# A nanobody against a Deinococcus monooxygenase family protein

The target is an antibiotic biosynthesis monooxygenase family protein from Deinococcus, possibly a single domain of it.

Target sequence: MYARVVMVMIRQGKTEGTVEIFQDALIPVLREQAGFRGARLLTDANSGKGLMITLWESEAQMRANEASGFFREQLARFAPVLSAPPSAEHYEVSVSV

Starting nanobody (VHH): QVQLAETGGGLVQPGGARTLSCAASESNLIVIGSGWYRQAPGKPRELVAEIHKDGEIRYGDSLKGRFTISRDNAANTVNLQMNNLAPEDTALYYCNAERKKGRRHLFYWGQGTQVTVSS

This is the structural model for those sequences.
């Protein structure tokens, strides 16, 4: 299992709007992606920092999702609510409960 | 840090053409890809075109044939040729870039250039 972790900085006052976009716009289309296994959105309203985590059955399916352009198009939905360029990293999930 | 600057917007007559240019600042980051998105009022930002580091190109739906993306590595620019423009092409056009630093992928946006198509 593999994870894509996106670090974001959310504009002041936009944390609730970011949660809404993630829940209402992103999650439904993520469920249609091959190999999608789950998602988490972590937020801290005080700092504006957030982590958007998506879980994938395999590294190949996660990278195919990126190669298709799906990930970049979904990040574009968040651009108006972010205060800095987001950054993404990939991790193998070594332990899951 | 990468800075992106869009140029070439403005008022265009229906059926007209425009070339948008995106200049990137100098960077020691590995280039992954670049592209153009647009946003009309009240609509989400949508893909227009993107070009990957391996030269693979993707266009937004129904834009194929009218729009052409190209990259000039010597000039450090990404250009969008738009032909046969119609009022539905009126939008703020954003340059986008994906860069890599080590294991981190960084996603940059320009401030946008307005294209307005009206008779």
């Amino acid at each position: 299992m593999y994870a894509r972790v996106v670090m974001v900085m959310i504009r002041q006052g936009k944390t609730e709007g970011t949660v809404e976009i993630f829940q209402d716009a992103l999650i439904p289309v993520l469920r249609e992606q091959a190999g999608f296994r789950g998602a988490r959105l972590l937020t801290d309203a005080n700092s504006g920092k957030g982590l958007m985590i998506t879980l994938w059955e395999s590294e190949a399916q996660m990278r195919a999702n990126e190669a298709s352009g799906f990930f970049r198009e979904q990040l574009a939905r968040f651009a108006p609510v972010l205060s800095a360029p987001p950054s993404a990293e990939h991790y193998e999930v070594s332990v899951s409960v | 840090q990468v800075q992106l600057a869009e140029t070439g917007g403005g008022l265009v007559q229906p059926g007209g053409a425009r070339t948008l240019s995106c200049a990137a600042s100098e960077s020691n980051l590995i280039v992954i890809g670049s592209g153009w998105y647009r946003q009309a009022p009240g609509k989400p930002r949508e893909l227009v075109a993107e070009i990957h580091k391996d030269g693979e190109i993707r266009y937004g739906d129904s834009l194929k044939g009218r729009f052409t993306i190209s990259r000039d590595n010597a000039a450090n620019t990404v250009n969008l040729q738009m032909n046969n423009l119609a009022p539905e092409d009126t939008a703020l056009y954003y340059c986008n870039a994906e860069r890599k630093k080590g294991r981190r992928h960084l996603f940059y946006w320009g401030q946008g250039t307005q294209v307005t198509v009206s008779s």

The site comprised a largely helical stretch of the target from Glu66 to Pro80, a loop containing Pro85 and Pro86, and a strand from Ser87 to Tyr91. Nanobody residues are numbered sequentially along the chain, without an antibody numbering scheme.

All structures and binding effects described here were computed, not measured. At each step a script mutated the best design so far, called the parent sequence, and the variant was compared with it.

## CDR2 at the helix and CDR3 along the strand

Step 1 made the nanobody mutations R58A and Y108N. Arg58, in CDR2, had formed a salt bridge with the target's Glu73, hydrogen-bonded to the Ser68 backbone and lain against Ser68 and Gly69. Tyr108, in CDR3, had rested on the target's Pro85. The variant was expected to bind far less tightly than the parent sequence, and it yielded no reliable complex. Losing a charge pair, a ring against proline, or both could explain this.

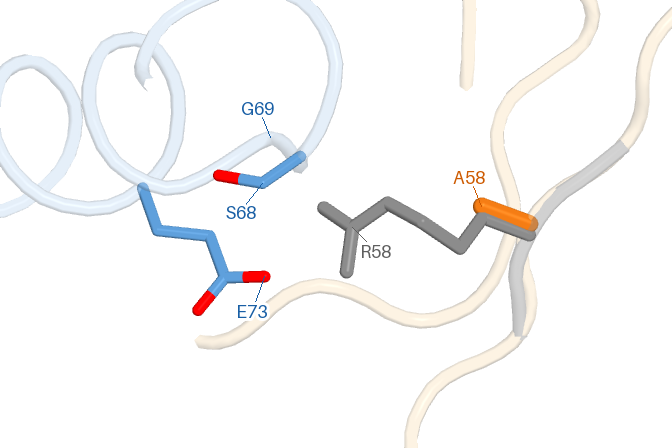
R58A near the target's Ser68, Gly69 and Glu73, with the variant overlaid on the earlier pose (old side chain gray, new orange, target residues blue). In every panel, a dashed line is a polar contact in that particular model; the discussion ignores those that don't recur across predictions.

Step 2 paired R58V with R104H, which replaced a CDR3 arginine lying against the target's Glu89. Predicted binding went down sharply, and the nanobody could not be placed with confidence. Each mutation removed a long, positive side chain from beside a glutamate, which probably weakened the charge match.

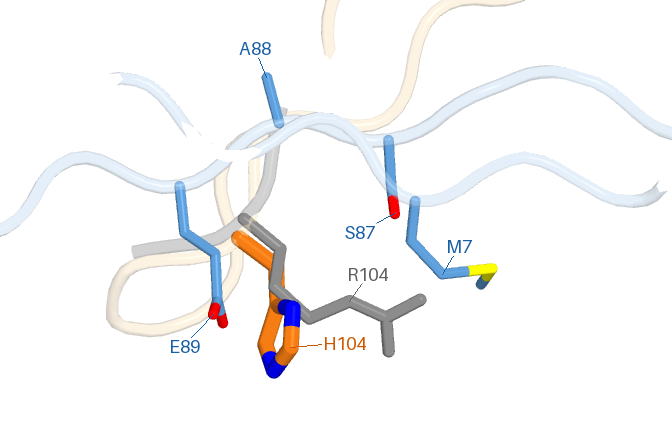
R104H with the target's Ser87, Ala88 and Glu89.

Step 3 combined R104K, beside the target's Glu89, with F107L. The nanobody's Phe107 had nestled against the target's Phe71, Leu75 and Pro86, with a backbone hydrogen bond to Pro86. Per the model, the pair probably lowered affinity greatly, and no dependable pose emerged. Both mutations were conservative, but leucine may have covered the hydrophobic patch less well than a ring, and lysine lacks arginine's broad, flat tip.

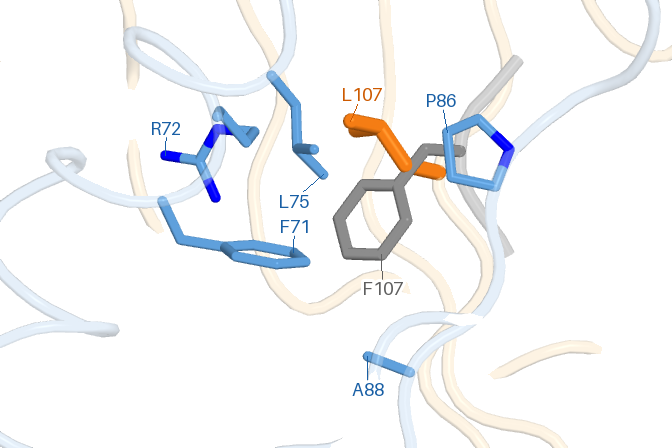
F107L with the target's Phe71, Leu75 and Pro86.

Step 4 brought R58A and F107L together, changing the residues that met the target's Glu73 and its hydrophobic patch. This variant was predicted to bind much less tightly than the parent sequence, again without a trustworthy pose. Two separate anchors had plausibly been weakened at once.

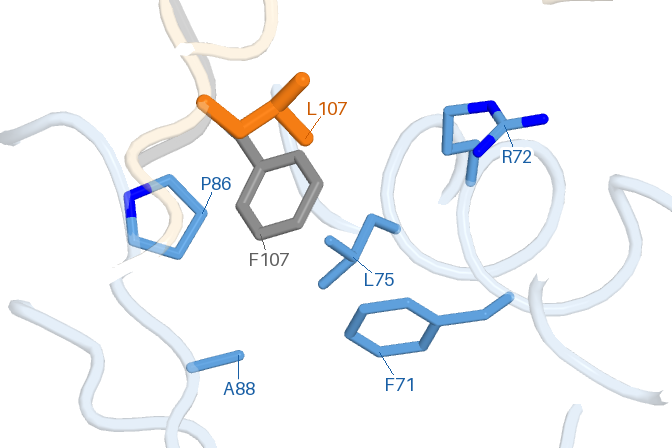
F107L near the target's Phe71, Leu75 and Pro86, with the variant overlaid on the earlier pose.

Step 5 tried R58Q and F107W at the same two contact points. Computed binding fell steeply, and the placement remained uncertain. Glutamine can hydrogen-bond but cannot form a salt bridge with the target's Glu73, a likely cost. The effect of the larger ring could not be separated from it.

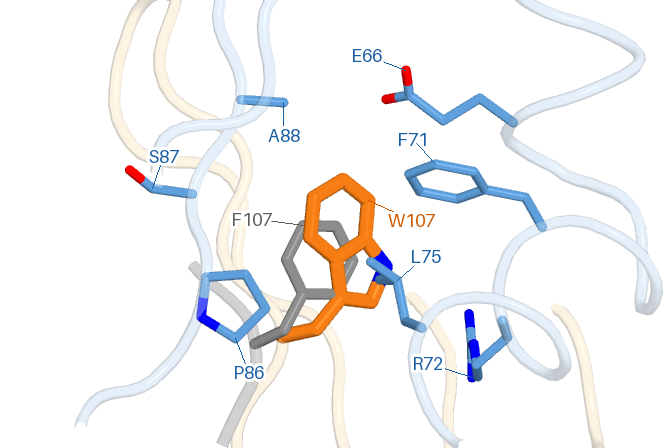
F107W with the target's Phe71, Leu75, Pro86 and Ala88.

## CDR3 and the strand edge

Step 6 introduced R103K and H105D. The nanobody's Arg103 had lain along the target's Glu89 and Tyr91, hydrogen-bonding to Tyr91 and the His90 backbone. His105 had shared a backbone hydrogen bond with the target's Ala88. Per the model, the pair probably boosted affinity, and the variant became the parent sequence.

Lys103 only grazed Ala88 and Glu89, while Asp105 kept the backbone bond but sat near the target's like-charged Glu66. The nanobody's Arg58 also stopped resting against Ser68. These contacts did not explain the gain.

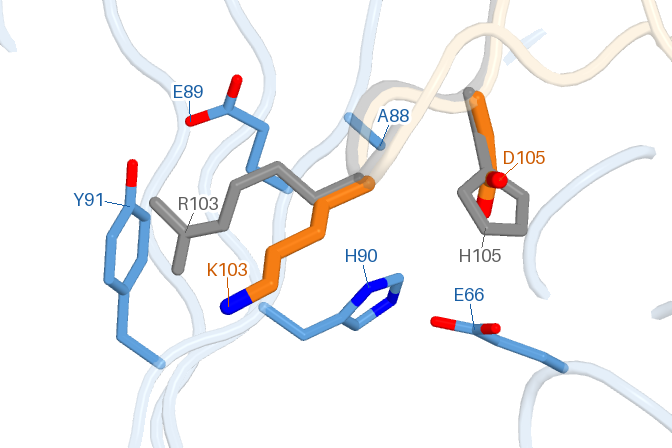
H105D and R103K with the target's Glu66, Ala88, Glu89, His90 and Tyr91.

## CDR1 and the central hydrophobic patch

Step 7 made G33Y and F107Y. Gly33, in CDR1, had no steady contact, whereas Phe107 lay on the target's Phe71, Leu75 and Pro86. The variant was expected to bind less tightly than the parent sequence and was set aside.

Tyr107 preserved the phenylalanine's contacts, and the nanobody's Tyr33 and Glu98 both came to lie against the target's Arg72. However, framework residues Tyr37 and Leu47 lost touch with the target's Ala76 and Glu73, and Arg58 lost its hydrogen bond to Ser68. In this sequence, the combination may have shifted the nanobody on the helix.

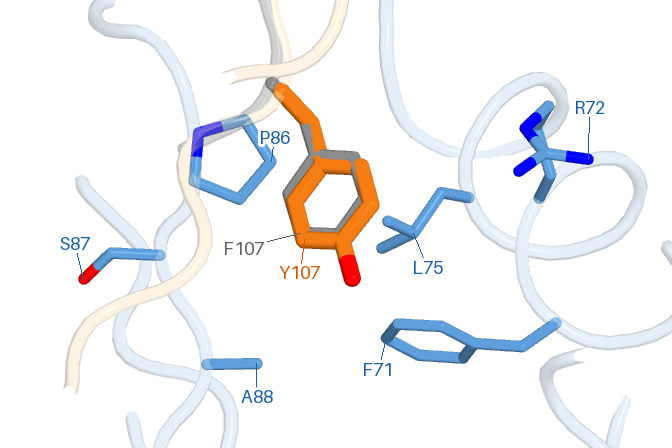
F107Y with the target's Phe71, Arg72, Leu75 and Pro86.

## CDR3 side chains over the strand and patch

Step 8 paired R104S with L106N. In the parent sequence, Arg104 lay across the target's Ser87 and Glu89 and formed a salt bridge with the latter, while Leu106 rested on Ser87. Predicted binding went down. Ser104 hydrogen-bonded to Glu89, but Asn106 merely brushed Pro86 and Ser87. The smaller polar side chains probably covered the strand less well, even though the nanobody's Lys103 gained contacts from Glu89 to Tyr91.

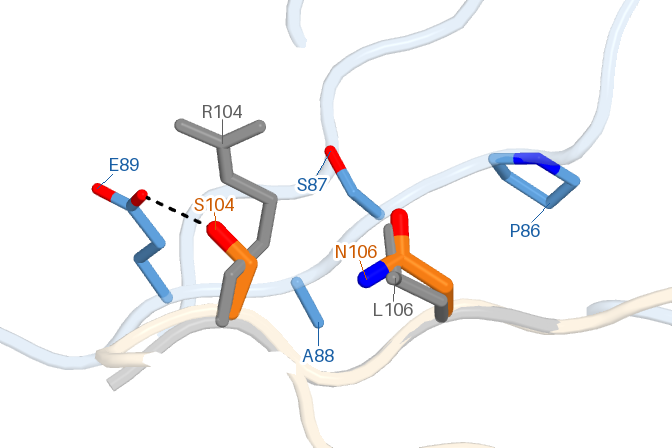
R104S and L106N with the target's Pro86, Ser87 and Glu89.

Step 9 combined R104E, at the salt bridge to the target's Glu89, with D105F, at the residue bonded to the Ala88 backbone near Glu66. Per the model, affinity probably dropped a long way, and no credible complex was obtained. Placing a negative charge beside Glu89 was a likely cause, though the bulky phenylalanine may have contributed.

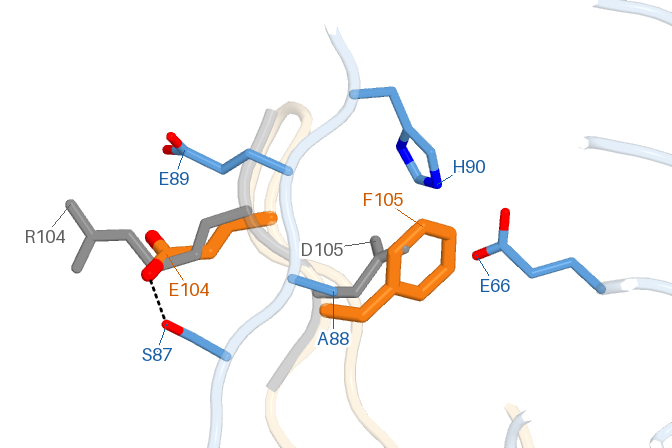
D105F and R104E with the target's Glu66, Ala88 and Glu89.

Step 10 made E98D and F107S. Glu98, in CDR3, had formed a salt bridge with the target's Arg72, and Phe107 had covered the patch around Phe71. The variant was predicted to bind far less tightly than the parent sequence and had no well-defined pose. Aspartate retained the charge, so the likelier problem was serine, which is too small and polar to cover that patch.

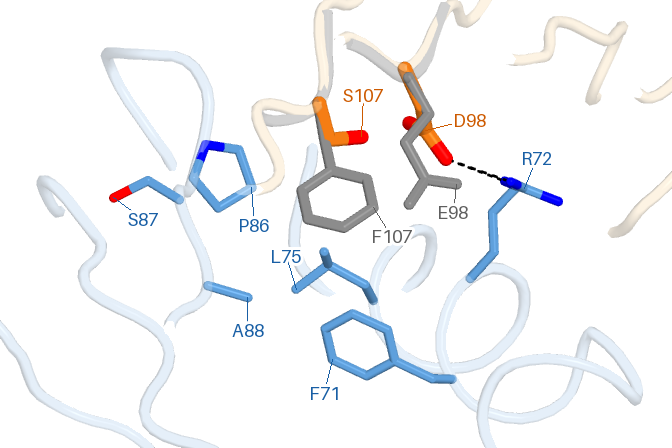
F107S and E98D with the target's Phe71, Arg72, Leu75 and Pro86.

Step 11 tried R104I and D105K, changing the arginine paired with the target's Glu89 and the aspartate near Glu66. Computed binding went down heavily, leaving the pose unresolved. Lysine might have been expected to suit Glu66, but any benefit was apparently outweighed, perhaps by the loss of arginine's reach and charge at position 104.

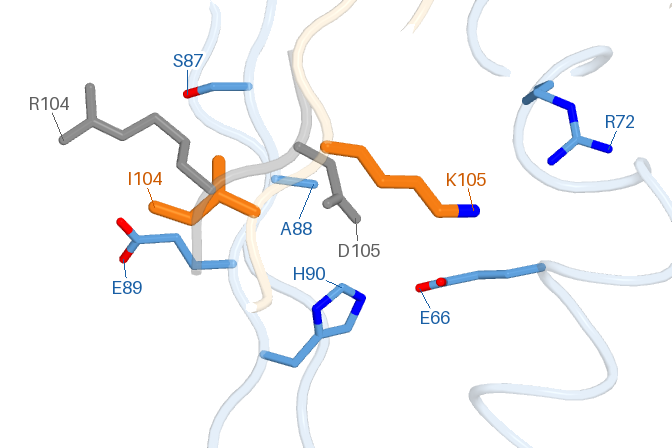
D105K and R104I near the target's Glu66, Ala88 and Glu89, with the variant overlaid on the earlier pose.

## CDR1 and the aromatic end of CDR3

Step 12 paired I30P with F107Y. Ile30, in CDR1, had made no steady contact, and Phe107 still sat on the target's Phe71, Leu75 and Pro86. Per the model, the pair probably raised affinity, and both mutations entered the parent sequence.

Pro30 stayed clear of the target, Tyr107 kept the earlier contacts, and the nanobody's Glu98 lost its salt bridge to Arg72. The contacts offered no explanation. Proline may have stiffened CDR1, but its effect was not isolated.

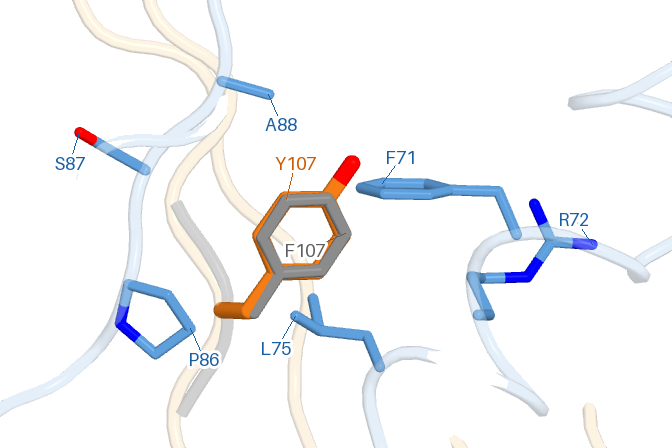
F107Y with the target's Phe71, Leu75 and Pro86.

Step 13 introduced D105L and Y107W. Asp105 had bonded to the target's Ala88 backbone near Glu66, and Tyr107 had occupied the hydrophobic patch. The variant was expected to bind about as well as the parent sequence, which was retained.

Leu105 kept the backbone bond, removed the like-charge pairing and touched His90. Trp107 held the patch and extended to Ser87 and Ala88. There was evidently room for a larger ring, though the extra contacts brought no net predicted gain.

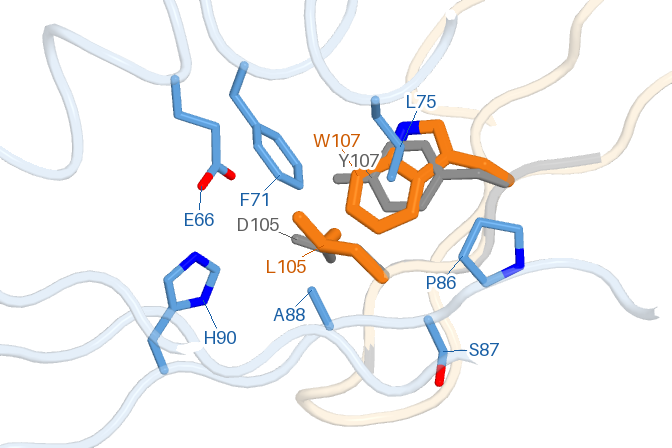
Y107W and D105L with the target's Phe71, Leu75, Pro86, Ala88 and His90.

## Contacts with the helix and the proline loop

Step 14 made R58N and Y108M. Arg58 had engaged the target's Ser68 and Glu73, while lying near the like-charged Arg72, and Tyr108 had rested on Pro85. Predicted binding went down markedly.

Neither new residue held a steady contact, and the nanobody's Leu47 lost Glu73. Its Asn96 and Glu98 picked up contacts with Arg72, apparently without compensating. Asparagine was probably too short to reach the helix, and methionine lacked a flat face for the proline.

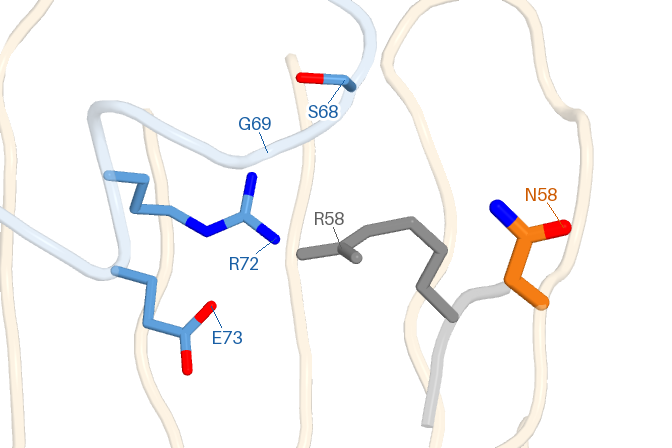
R58N with the target's Ser68, Gly69, Arg72 and Glu73.

Step 15 combined Y107D and Y108R, replacing the rings on the target's hydrophobic patch and on Pro85. Per the model, affinity probably fell severely, and no convincing pose was found. Charged groups are costly to bury against nonpolar surfaces, which likely accounted for the drop.

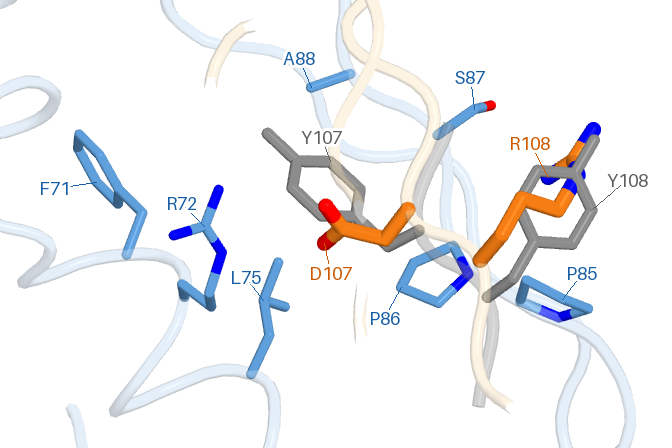
Y107D and Y108R with the target's Phe71, Leu75, Pro85 and Pro86.

## Arg72, the strand's far end and Glu73

Step 16 paired G33Y with K103R. Gly33 had no steady partner, and Lys103 only skimmed the target's Ala88 and Glu89. The variant was expected to bind more tightly than the parent sequence and replaced it.

Tyr33 lay against the target's Arg72, and the restored Arg103 stretched along Glu89 and Tyr91, hydrogen-bonding to the His90 backbone. The nanobody's Glu98 regained its salt bridge, while Arg104 lost its own. Better coverage of both helix and strand plausibly helped. Tyr33 and Tyr107 had also appeared together in step 7, so their value seemed to depend on the surrounding sequence, which now included Pro30 and Arg103.

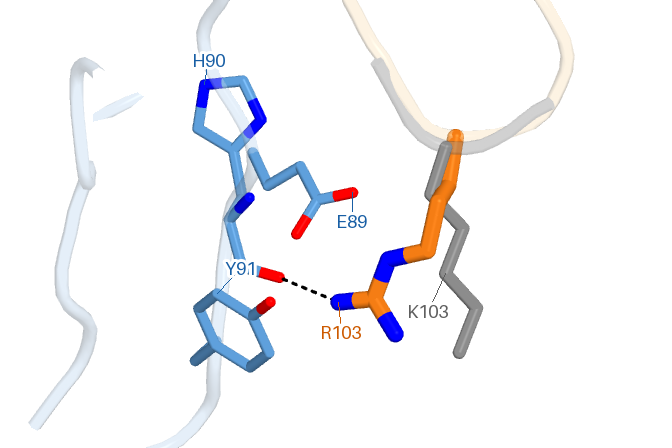
K103R with the target's Glu89, His90 and Tyr91.

Step 17 made R58I and E98D. Arg58 had contacted the target's Ser68, Gly69 and Glu73, and Glu98 had paired with Arg72. Computed binding went down steeply, so the parent sequence stood.

Asp98 kept the salt bridge, but Ile58 made no steady contact. The nanobody's Trp109 also lost Ala79, although Arg104 regained its bridge to Glu89 and Tyr107 reached Ala88. Loss of Arg58 was the likelier cause, consistent with every other replacement there.

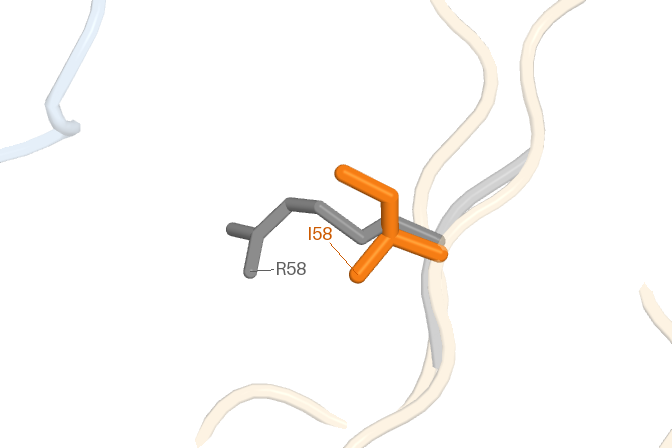
R58I, with the old binder overlaid on the new pose and no target residue close enough to be drawn.

## What the target wants from a binder

The best design came from step 16 and carried I30P, G33Y, H105D and F107Y. It had a confidently modelled interface and was predicted to bind far better than the starting nanobody.

Final sequence: QVQLAETGGGLVQPGGARTLSCAASESNLPVIYSGWYRQAPGKPRELVAEIHKDGEIRYGDSLKGRFTISRDNAANTVNLQMNNLAPEDTALYYCNAERKKGRRDLYYWGQGTQVTVSS

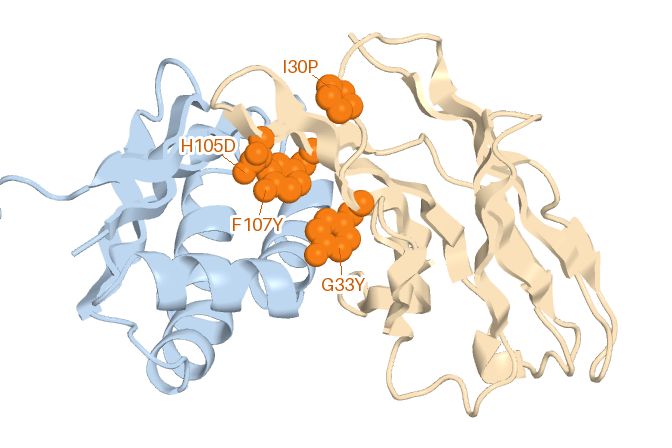
The final complex, with the target pale blue, the nanobody pale orange and side chains that differ from the start as orange spheres.

On the helix, the predictions favored a long, positive arginine at nanobody position 58, reaching the target's Glu73 and Ser68 backbone. The target's Arg72 was met by acidic Glu50 and Glu98 and by the ring of Tyr33. Framework residues Tyr37, Leu47 and Trp109 covered the target's Ala76, Glu73 and Ala79, but were never varied.

At the center, the predictions favored an aromatic residue at 107 against the target's Phe71, Leu75 and Pro86. The best design used tyrosine, and phenylalanine and tryptophan could also fit. They likewise favored keeping Tyr108 on the target's Pro85.

Along the strand, the favored arrangement placed Arg104 and Leu106 over the target's Glu89 and Ser87, with Arg103 reaching Tyr91, although lysine was tolerated at 103. Position 105 bonded to Ala88 through its backbone and accommodated histidine, aspartate or leucine.

The predictions argued against replacing Arg58, Arg104 or Tyr108, against acidic residues beside the target's Glu89, and against nonaromatic residues at 107. Because every step changed two positions, these preferences were inferred from recurring patterns and were not established for any single mutation.